Sequential mutations in an antibody Fv directed at a four helix bundle protein

The target was a four helix bundle protein from Imperialibacter, possibly one domain of a longer sequence. The binder was an antibody Fv, made of a heavy and a light variable domain. Residues are numbered sequentially along each chain as shown.

Target sequence: MKHNFEKLNIWQEAVDLAVEVCLEVDNSRNFALKDQLTRSSISVPSNIAEGCERQTPKEFSRFLNISGGSAGEVRTQLIIAKRINQIDESKADSLVDRYRKLSSQIYAFKKKLEV

Starting binder, heavy and light chains: VH: QVQLVQSGAEVKKPGSSVKVSCKASGGTFRNYLIGWVRQAPGQGLEWVGSVLPAFGTANYARKFQGRVTITADKSSNIAYMELTSLRFEDTAVYYCARVPPDDWGGGIFWHYFAMDVWGQGTTVTVSS VL: QSALTQPPSASGSPGQSVTISCTGTYNQIGGYNYISWYQQHAGKVPKLMIFEVNKRPSGVPDRFSGSKSGNTASLTVSGLQAEDEADYYCSSYRGAFLIWVFGGGTKLTVL

A model of the two together, with the target as the first chain:
């Protein structure tokens, strides 16, 4: 039975976070930072969606691991962006906290798939 | 190897609507960024709108806001562009094109954002 | 969402180099590296020639090269050949906003 990935809270939050990250860096003059955040933030919901459409819980779990890795990468890049003054500190802290929670939610969801 | 196959030519009256389909062979659209681009006779390429099914959302060029809807069928490999309130100036070839993720051995990663595969085009003629 | 600005035409003799410019805003060209170039022969579908400013897909000859300076991207075709006669379009993509914009196109004539 296929899951409708659009109904998953982890997917919904991943999409919302990707949009908010891209809005925060849209006018940044730091190309490397903007490029890395764009690629990593889009990959988080992409892997959730792909895993959800796979035929087995094992494959879904594998894609959730990849998504969690991408979420960690975004979190790291946001911390760097804060330390080099490319994003407002309060907004960076809020986004980092939301990605930390998302990583935990992805892990918890993955554990429910494992037998 | 991947091909995008679009629906056939359409002749429409002003004020009506058209729905063009775009089907991928050999893959799924859920992680493709799908763009719709049109070309009026003797004119250049013009972006109409895009959808990323993994985001569940679309965006459209300002001139088409309110008249265009771009969707992808979540259960199939078909994307759609519907344009309403057709005018004579909407006569064009309508292309779908994809931006695939990088497929580095098991994950969905975005390496670049370029339309690497184009459909054959769908001619829409608006005439009275 | 204004179109990128390209010259309407360009020309060169076989063996020469031709450069086609593509100018936009900071949010179109200057602030992103998601810049692509497409070749379109008459009656054919567009073909991707350059992506990420200066990278070539497999099978595109190395006489096609790209660059960017400020808000202007450039396509250079060196060692011009008759088969290079086509229309050329630049494009840019803007992050998670799902926004593309194309240039008006440049008709390249090989003399």
């Amino acid at each position: 039975m296929k899951h409708n990935f659009e109904k998953l809270n982890i997917w919904q939050e991943a999409v919302d976070l990707a949009v908010e990250v891209c809005l925060e860096v849209d006018n940044s003059r730091n190309f490397a930072l903007k490029d890395q955040l764009t690629r990593s933030s889009i990959s988080v919901p992409s892997n959730i969606a792909e895993g959800c459409e796979r035929q087995t819980p094992k494959e879904f779990s594998r894609f959730l691991n990849i998504s969690g890795g991408s979420a960690g990468e975004v979190r790291t890049q946001l911390i760097i962006a804060k330390r080099i003054n490319q994003i407002d500190e309060s907004k960076a802290d809020s986004l980092v906290d939301r990605y930390r929670k998302l990583s935990s939610q992805i892990y918890a969801f993955k554990k429910k798939l494992e037998v | 190897q991947v091909q995008l196959v679009q629906s056939g030519a359409e002749v429409k009256k002003p004020g009506s609507s058209v729905k063009v389909s775009c089907k991928a062979s050999g893959g799924t659209f859920r992680n493709y960024l799908i763009g719709w681009v049109r070309q009026a006779p003797g004119q250049g390429l013009e972006w109409v709108g895009s959808v990323l099914p993994a985001f569940g959302t679309a965006n459209y060029a300002r001139k088409f806001q309110g008249r265009v809807t771009i969707t992808a069928d979540k259960s199939s490999n078909i994307a759609y562009m519907e344009l309403t309130s057709l005018r004579f100036e909407d006569t064009a070839v309508y292309y779908c094109a994809r931006v695939p993720p990088d497929d580095w051995g098991g994950g969905i990663f975005w390496h670049y954002f370029a339309m690497d595969v184009w459909g054959q085009g769908t001619t829409v003629t608006v005439s009275s | 969402q204004s179109a990128l600005t390209q010259p309407p035409s360009a020309s060169g003799s076989p063996g020469q180099s031709v450069t086609i410019s593509c100018t936009g805003t900071y949010n179109q060209i200057g602030g992103y590296n998601y810049i692509s170039w497409y070749q379109q022969h008459a009656g054919k579908v567009p073909k991707l020639m350059i992506f990420e400013v200066n990278k070539r897909p497999s099978g595109v000859p190395d006489r096609f090269s790209g660059s960017k300076s400020g808000n202007t991207a450039s396509l250079t075709v060196s060692g011009l050949q008759a088969e290079d006669e086509a229309d050329y379009y630049c494009s840019s993509y803007r992050g998670a906003f799902l926004i593309w914009v194309f240039g008006g196109g440049t008709k390249l004539t090989v003399l």

The site lay mostly on helices, with one loop at target Ser28 to Asn30. It mixed nonpolar surface (Val15, Cys22, Ile42, Pro45) with acidic residues (Asp26, Asp35, Glu50, Glu53) and basic ones (Lys34, Arg39, Arg62). In the starting model the first heavy loop sat near target Glu50, the second near Trp11, Val15 and Pro45, and the third along Arg39 to Glu50 and at Arg62 and Ile66. The light chain covered Cys22 to Asp35. All structures and binding outcomes here were computed, not measured, so each effect is a prediction, and whether any of these designs really binds is unknown. Each trial was compared with the incumbent, the best design up to that point.

The first trial placed isoleucine in place of heavy Arg30 and phenylalanine in place of light Tyr34. Arg30 had formed a salt bridge with target Glu50 and lain against Glu53, with the like charge of target Arg54 close by; Tyr34 had hydrogen-bonded to target Asp35. Versus the incumbent, the double mutant was predicted to bind far better, and both mutations were carried forward. Ile30 rested against target Ala49 and Glu53, and Phe34 against Asp35, Thr38 and Arg39. Removing the like charge near Arg54 may have helped, but the two contributions could not be separated.

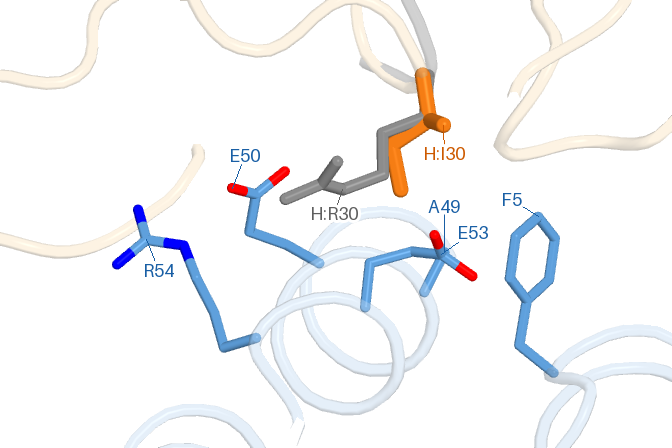
Close-up of isoleucine (orange) in place of heavy Arg30 (gray), with target residues Phe5, Ala49, Glu50, Glu53 and Arg54 in blue. The close-ups each come from a single predicted structure, whose polar contacts are dashed; the text goes by what most predictions agree on, which may be fewer bonds.

The second trial placed aspartate in place of heavy Gly106 and tryptophan in place of heavy Phe109, both in the third heavy loop. The backbone of Gly106 had hydrogen-bonded to target Arg62, and Phe109 had lain against Ile66. After these mutations, the binder was predicted to hold on to the target far more loosely than the incumbent did, and neither was kept. The model placed neither new residue reliably, so no contacts explain the loss. Added bulk in this loop is one possible reason.

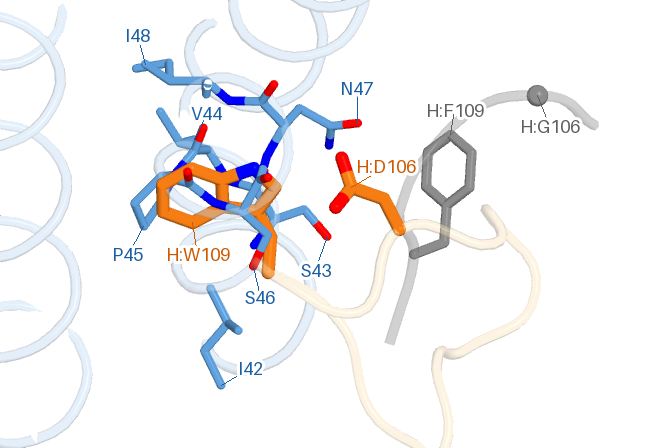
Close-up of tryptophan in place of heavy Phe109 and aspartate in place of heavy Gly106, laid onto the earlier design's pose, with target residues Ile42 to Ile48.

The third trial placed isoleucine in place of heavy Gly107 and histidine in place of light Arg94. Gly107 had made only slight contact with target Asn47, Phe63 and Ile66, while Arg94 had formed a salt bridge with Asp26. The variant was predicted to associate with the target far less readily than the incumbent, which stayed unchanged. Neither replacement had a dependable position in the model. A branched side chain may have been too large where glycine had been, but the change at Arg94 could equally have contributed.

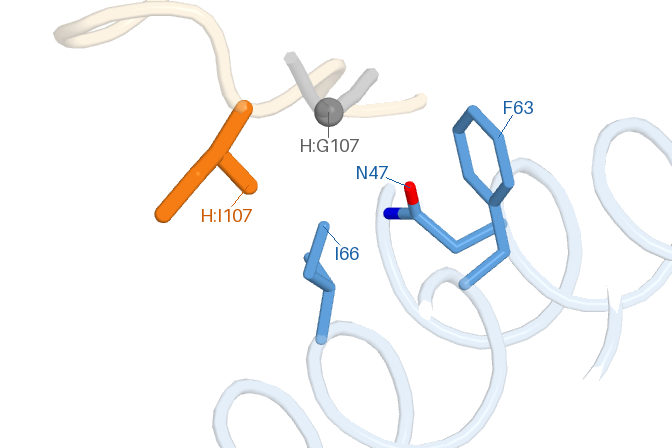
Close-up of isoleucine in place of heavy Gly107, laid onto the earlier design's pose, with target residues Asn47, Phe63 and Ile66.

The fourth trial placed asparagine in place of light Tyr32 and isoleucine in place of light Gly95. Tyr32 had hydrogen-bonded to target Asp26 and lain against Lys34; Gly95 had only grazed Thr38 and Ile42. Versus the incumbent, this pair was predicted to bind far worse, and it was dropped. The new contacts could not be modelled with confidence. Asparagine lacks the aromatic ring that had covered Lys34, which may be part of the reason.

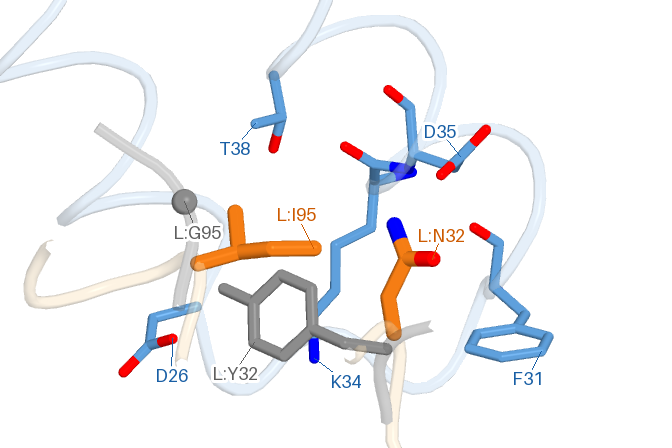
Close-up of asparagine in place of light Tyr32 and isoleucine in place of light Gly95, laid onto the earlier design's pose, with target residues Asp26, Phe31, Lys34, Asp35 and Thr38.

The fifth trial placed serine in place of heavy Asn31 and glycine in place of light Asn27. The side chain of Asn31 had hydrogen-bonded to target Glu50 and to both the side chain and backbone of Ser46, and had also lain against Ser46. Light Asn27 had made slight contact with Asp26. After these mutations, the binder was predicted to hold on more loosely than the incumbent did, which remained in place. Ser31 kept only the hydrogen bond to Glu50, Gly27 had no steady contact, and light Asn33 lost its contact with target Phe31. The smaller, less versatile serine probably could not replace asparagine's contacts at Ser46.

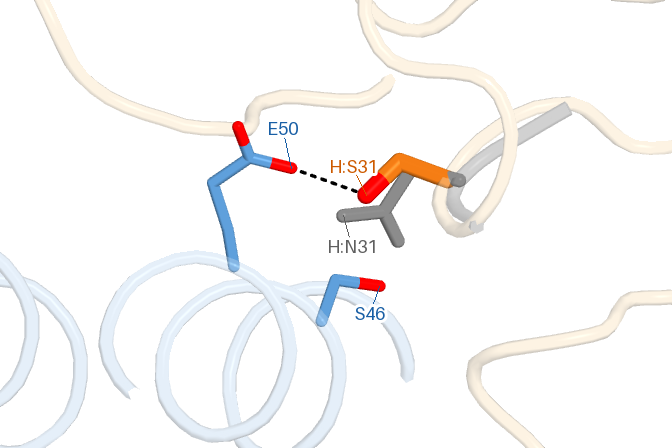
Close-up of serine in place of heavy Asn31, with target residues Ser46 and Glu50.

The sixth trial placed aspartate in place of heavy Asn31 and valine in place of heavy Ile108. Asn31 had the contacts just described; Ile108 had lain against target Ser46, Asn47 and Glu50, while its backbone hydrogen-bonded to Ser43 and Asn47. The variant was predicted to associate far less readily than the incumbent, and neither mutation was kept. The modelled contacts were too uncertain to interpret. Aspartate's negative charge near Glu50 would be expected to be unfavorable.

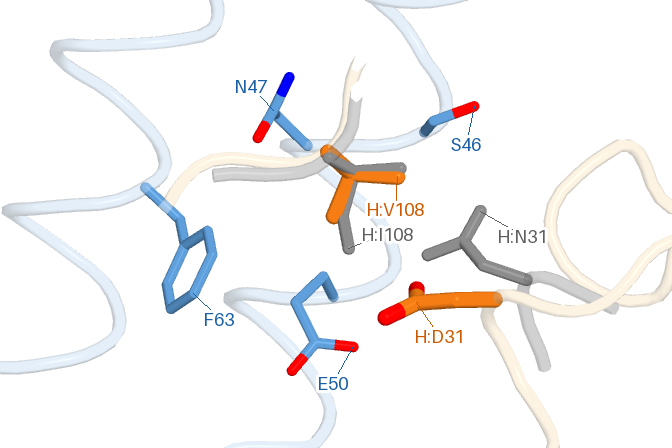
Close-up of valine in place of heavy Ile108 and aspartate in place of heavy Asn31, with target residues Ser46, Asn47, Glu50 and Phe63.

The seventh trial placed leucine in place of heavy Phe55 and phenylalanine in place of light Trp100. Phe55 had lain against target Val15, Ala18, Ile42 and Pro45; Trp100 had no steady contact with the target. Versus the incumbent, the pair was predicted to bind better, and both mutations were carried forward. Leu55 kept Val15 and Pro45 but touched fewer residues, and Phe100 stayed clear of the target. Light Tyr26 gained a hydrogen bond to the backbone of Phe31 and contact with Lys34, and light Asn27 gained one to the backbone of Asp26. These gains may account for the improvement, though not for which mutation caused it.

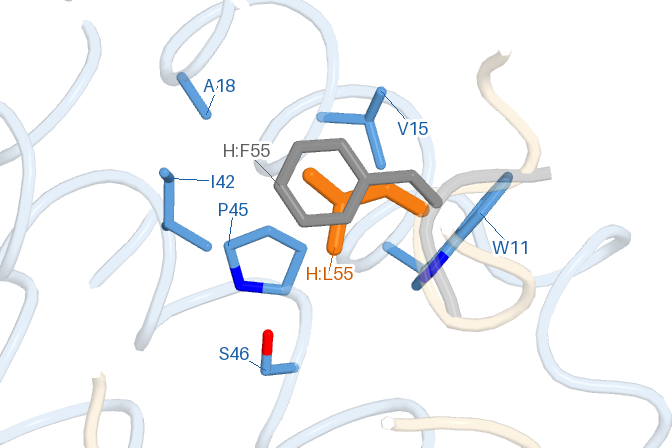
Close-up of leucine in place of heavy Phe55, with target residues Trp11, Val15, Ala18, Ile42, Pro45 and Ser46.

The eighth trial placed isoleucine in place of heavy Leu55 and methionine in place of light Phe97. Leu55 had rested on target Val15 and Pro45, and Phe97 on Val19, Cys22 and Ile42. After these mutations, the binder was predicted to hold on far more loosely than the incumbent did, so both were discarded. Ile55 kept only Pro45, Met97 had no steady contact, and the recent gains at light Tyr26 and Asn27 disappeared. Loss of the aromatic surface at position 97 is a plausible contributor.

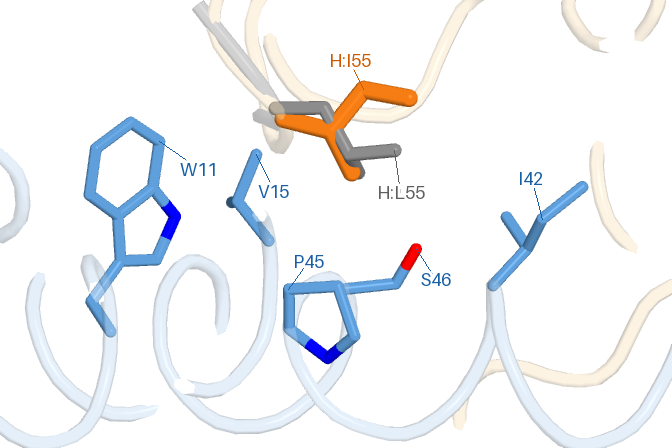
Close-up of isoleucine in place of heavy Leu55, with target residues Trp11, Val15, Ile42, Pro45 and Ser46.

The ninth trial placed leucine in place of heavy Ile108 and valine in place of light Phe97. Ile108 had still lain against target Ser46, Asn47 and Glu50, and Phe97 against Val19, Cys22 and Ile42. The variant was predicted to associate far less readily than the incumbent, which was retained. No reliable contacts were modelled for either replacement. Valine is smaller than phenylalanine and not aromatic, so it may have left the nonpolar patch poorly covered.

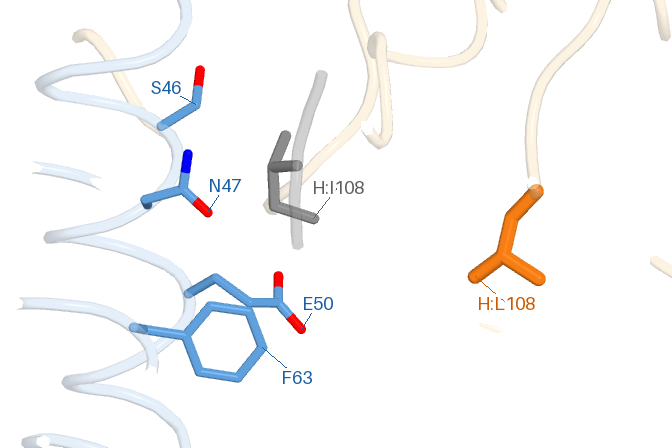
Close-up of leucine in place of heavy Ile108, laid onto the earlier design's pose, with target residues Ser46, Asn47, Glu50 and Phe63.

The tenth trial placed leucine in place of light Ile35 and glutamine in place of light Arg94. Ile35 had no steady contact with the target, while Arg94 had formed a salt bridge with Asp26. Versus the incumbent, the pair was predicted to bind better, and both mutations were carried forward. Gln94 made no steady contact, so the salt bridge was lost without replacement. Heavy Trp110 gained contact with target Ser43, and light Tyr26 lost its hydrogen bond to the backbone of Phe31. These contacts do not clearly explain the gain.

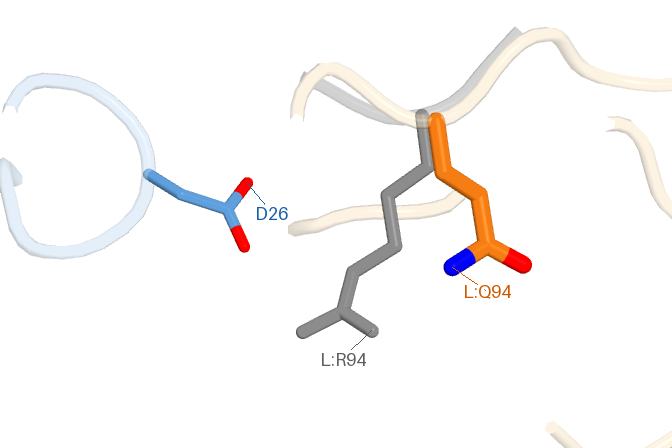
Close-up of glutamine in place of light Arg94, with target residue Asp26.

The eleventh trial placed tyrosine in place of light Asn27 and aspartate in place of light Tyr32. Asn27 had hydrogen-bonded to target Lys34 and to the side chain and backbone of Asp26; Tyr32 had hydrogen-bonded to Asp26 and Lys34 and lain against Lys34. After these mutations, the binder was predicted to hold on far more loosely than the incumbent did, and neither was adopted. The new side chains had no trustworthy placement. A negative charge at position 32, close to target Asp26, may have been unfavorable.

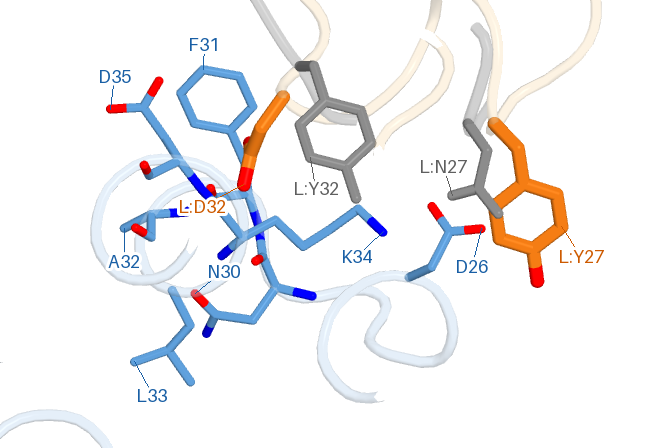
Close-up of tyrosine in place of light Asn27 and aspartate in place of light Tyr32, laid onto the earlier design's pose, with target residues Asp26 and Asn30 to Asp35.

The twelfth trial placed methionine in place of heavy Leu55 and aspartate in place of light Tyr32. Leu55 had rested on target Val15 and Pro45, and Tyr32 had its contacts with Asp26 and Lys34. The variant was predicted to associate far less readily than the incumbent, and the mutations were set aside. Met55 moved to Ile42, while Asp32 formed a salt bridge with Lys34. Contacts at heavy Trp110 and light Tyr26 and Asn27 were also lost. The new salt bridge evidently did not compensate in the prediction, perhaps because the aromatic ring was gone.

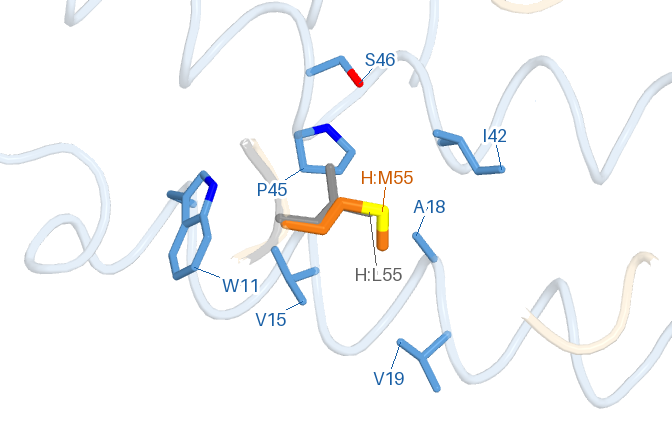
Close-up of methionine in place of heavy Leu55, with target residues Trp11, Val15, Ala18, Val19, Ile42, Pro45 and Ser46.

The thirteenth trial placed leucine in place of heavy Pro53 and leucine in place of heavy Trp110. Pro53 had made slight contact with target Phe5; Trp110 had lain against Ile42 and Ser43 and hydrogen-bonded to Ser46. Versus the incumbent, this pair was predicted to bind far worse, and it was rejected. The model gave no firm contacts for either leucine. Leucine cannot form a side-chain hydrogen bond, so the link from position 110 to Ser46 would be expected to be lost.

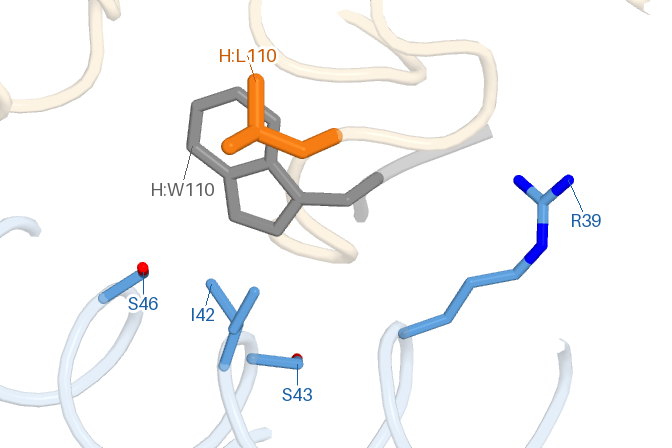
Close-up of leucine in place of heavy Trp110, with target residues Arg39, Ile42, Ser43 and Ser46.

The fourteenth trial placed serine in place of heavy Gly106 and tryptophan in place of light Phe34. The backbone of Gly106 had hydrogen-bonded to target Arg62, and Phe34 had lain against Thr38 and Arg39. After these mutations, the binder was predicted to hold on more loosely than the incumbent did, which was kept. Trp34 touched Asp35 as well as Thr38 and Arg39, but Ser106 lost the bond to Arg62 and only brushed Ile66. Backbone hydrogen bonding from heavy His111 to Arg39 was also lost. The wider contact at position 34 did not offset these losses in the prediction.

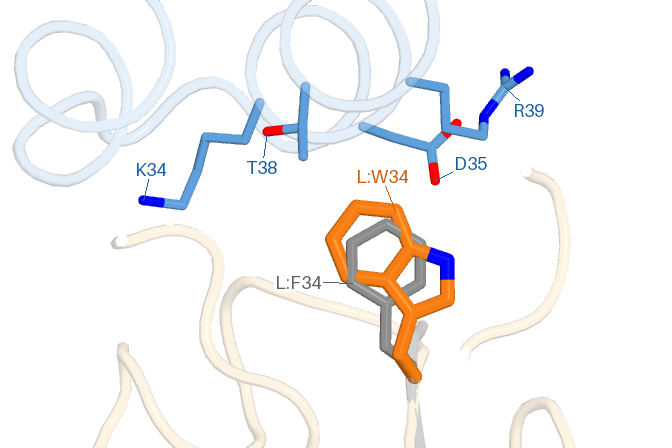
Close-up of tryptophan in place of light Phe34, with target residues Lys34, Asp35, Thr38 and Arg39.

The fifteenth trial placed tyrosine in place of heavy Gly106 and alanine in place of heavy Gly107. Gly106 had its backbone bond to target Arg62, and Gly107 its slight contacts with Asn47, Phe63 and Ile66. The variant was predicted to associate far less readily than the incumbent, and both glycines stayed. Tyr106 preserved the backbone bond and Ala107 lay against Ile66, but heavy Phe109 lost its contact there and heavy Ile108 lost its backbone bond to Ser43. Side-chain bulk at the glycines may have displaced their neighbors.

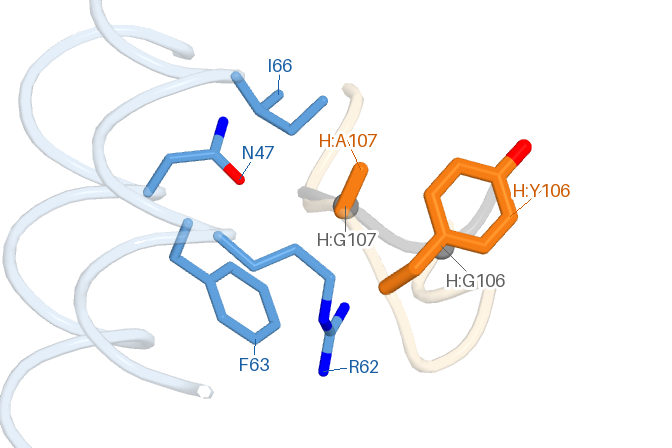
Close-up of tyrosine in place of heavy Gly106 and alanine in place of heavy Gly107, with target residues Asn47, Arg62, Phe63 and Ile66.

The sixteenth trial placed leucine in place of light Tyr26 and glycine in place of light Phe34. Tyr26 had hydrogen-bonded to the backbone of target Arg29 and lain against Arg29 and Lys34; Phe34 had lain against Thr38 and Arg39. Versus the incumbent, the pair was predicted to bind worse, and it was not carried forward. Leu26 shifted to Phe31, and Gly34 had no steady contact. Leucine lacks the polar group of tyrosine and glycine has no side chain, which would fit the lost contacts.

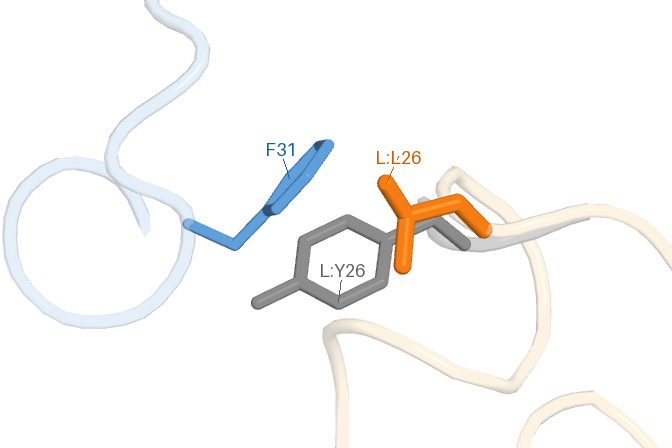
Close-up of leucine in place of light Tyr26, with the old binder laid onto the new pose, and target residue Phe31.

The seventeenth trial placed serine in place of heavy Asn31 and asparagine in place of heavy Gly56. Asn31 had bonded to target Ser46 and Glu50, while Gly56 had made slight contact with Glu6 and Trp11. After these mutations, the binder was predicted to hold on more loosely than the incumbent did, and the incumbent was unchanged. Asn56 lay more fully against Glu6 and Trp11, but Ser31 kept only Glu50. The lost contacts at Ser46 may have outweighed the added ones.

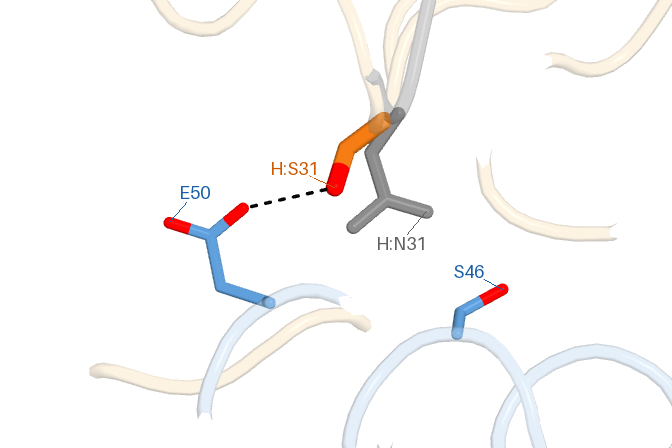
Close-up of serine in place of heavy Asn31, with target residues Ser46 and Glu50.

The overall best design was therefore the incumbent from the tenth trial, predicted to bind far better than the start. It carried heavy Ile30 and Leu55, and light Phe34, Leu35, Gln94 and Phe100.

Final binder, heavy and light chains: VH: QVQLVQSGAEVKKPGSSVKVSCKASGGTFINYLIGWVRQAPGQGLEWVGSVLPALGTANYARKFQGRVTITADKSSNIAYMELTSLRFEDTAVYYCARVPPDDWGGGIFWHYFAMDVWGQGTTVTVSS VL: QSALTQPPSASGSPGQSVTISCTGTYNQIGGYNFLSWYQQHAGKVPKLMIFEVNKRPSGVPDRFSGSKSGNTASLTVSGLQAEDEADYYCSSYQGAFLIFVFGGGTKLTVL

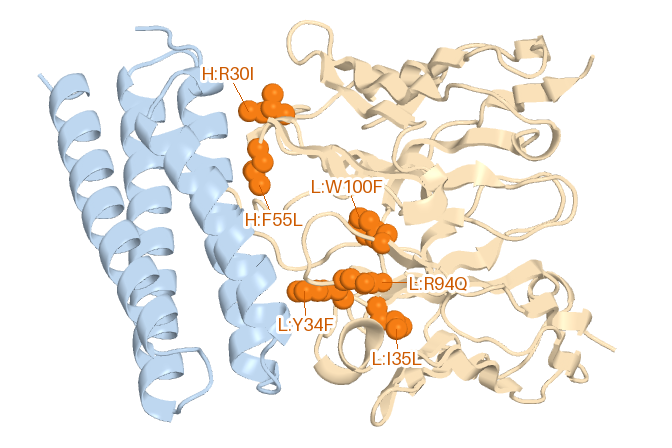
The whole final complex, with the target pale blue, the binder pale orange, and the side chains that differ from the start shown as orange spheres.

On the heavy chain, the predictions favored a nonpolar side chain at position 30, beside target Ala49 and Glu53, and asparagine at 31, where it reached both Ser46 and Glu50. Serine at 31 lost the Ser46 contacts in both of its trials, and aspartate brought a charge unsuited to Glu50. Position 55 faced Val15 and Pro45 and did best with leucine; the isoleucine and methionine variants fared far worse, though each had a partner mutation. In the third loop, the predictions favored keeping Gly106, Gly107, Ile108, Phe109 and Trp110. Every variant there was predicted to be worse, including close relatives of Ile108, but always in combination.

On the light chain, the predictions favored polar, hydrogen-bonding residues at 26 and 27, near target Asp26, Arg29 and Lys34, and a tyrosine at 32 rather than asparagine or aspartate. Phenylalanine suited position 34, against Thr38 and Arg39, better than tryptophan or glycine in the pairs tried. Phenylalanine at 97 covered Val19, Cys22 and Ile42, and neither methionine nor valine was a successful substitute. A salt bridge from position 94 to Asp26 appeared dispensable, since the better design had glutamine there.

Overall, this target seemed to want snug nonpolar and aromatic contacts around Val15, Cys22, Ile42 and Pro45, framed by neutral hydrogen-bonding side chains near its charged residues. The predictions advised against adding bulk at the loop glycines, placing negative charge near Glu50 or Asp26, and trading a well-fitted side chain for a new salt bridge. Because every trial changed two residues, these lessons remain tentative for any single position.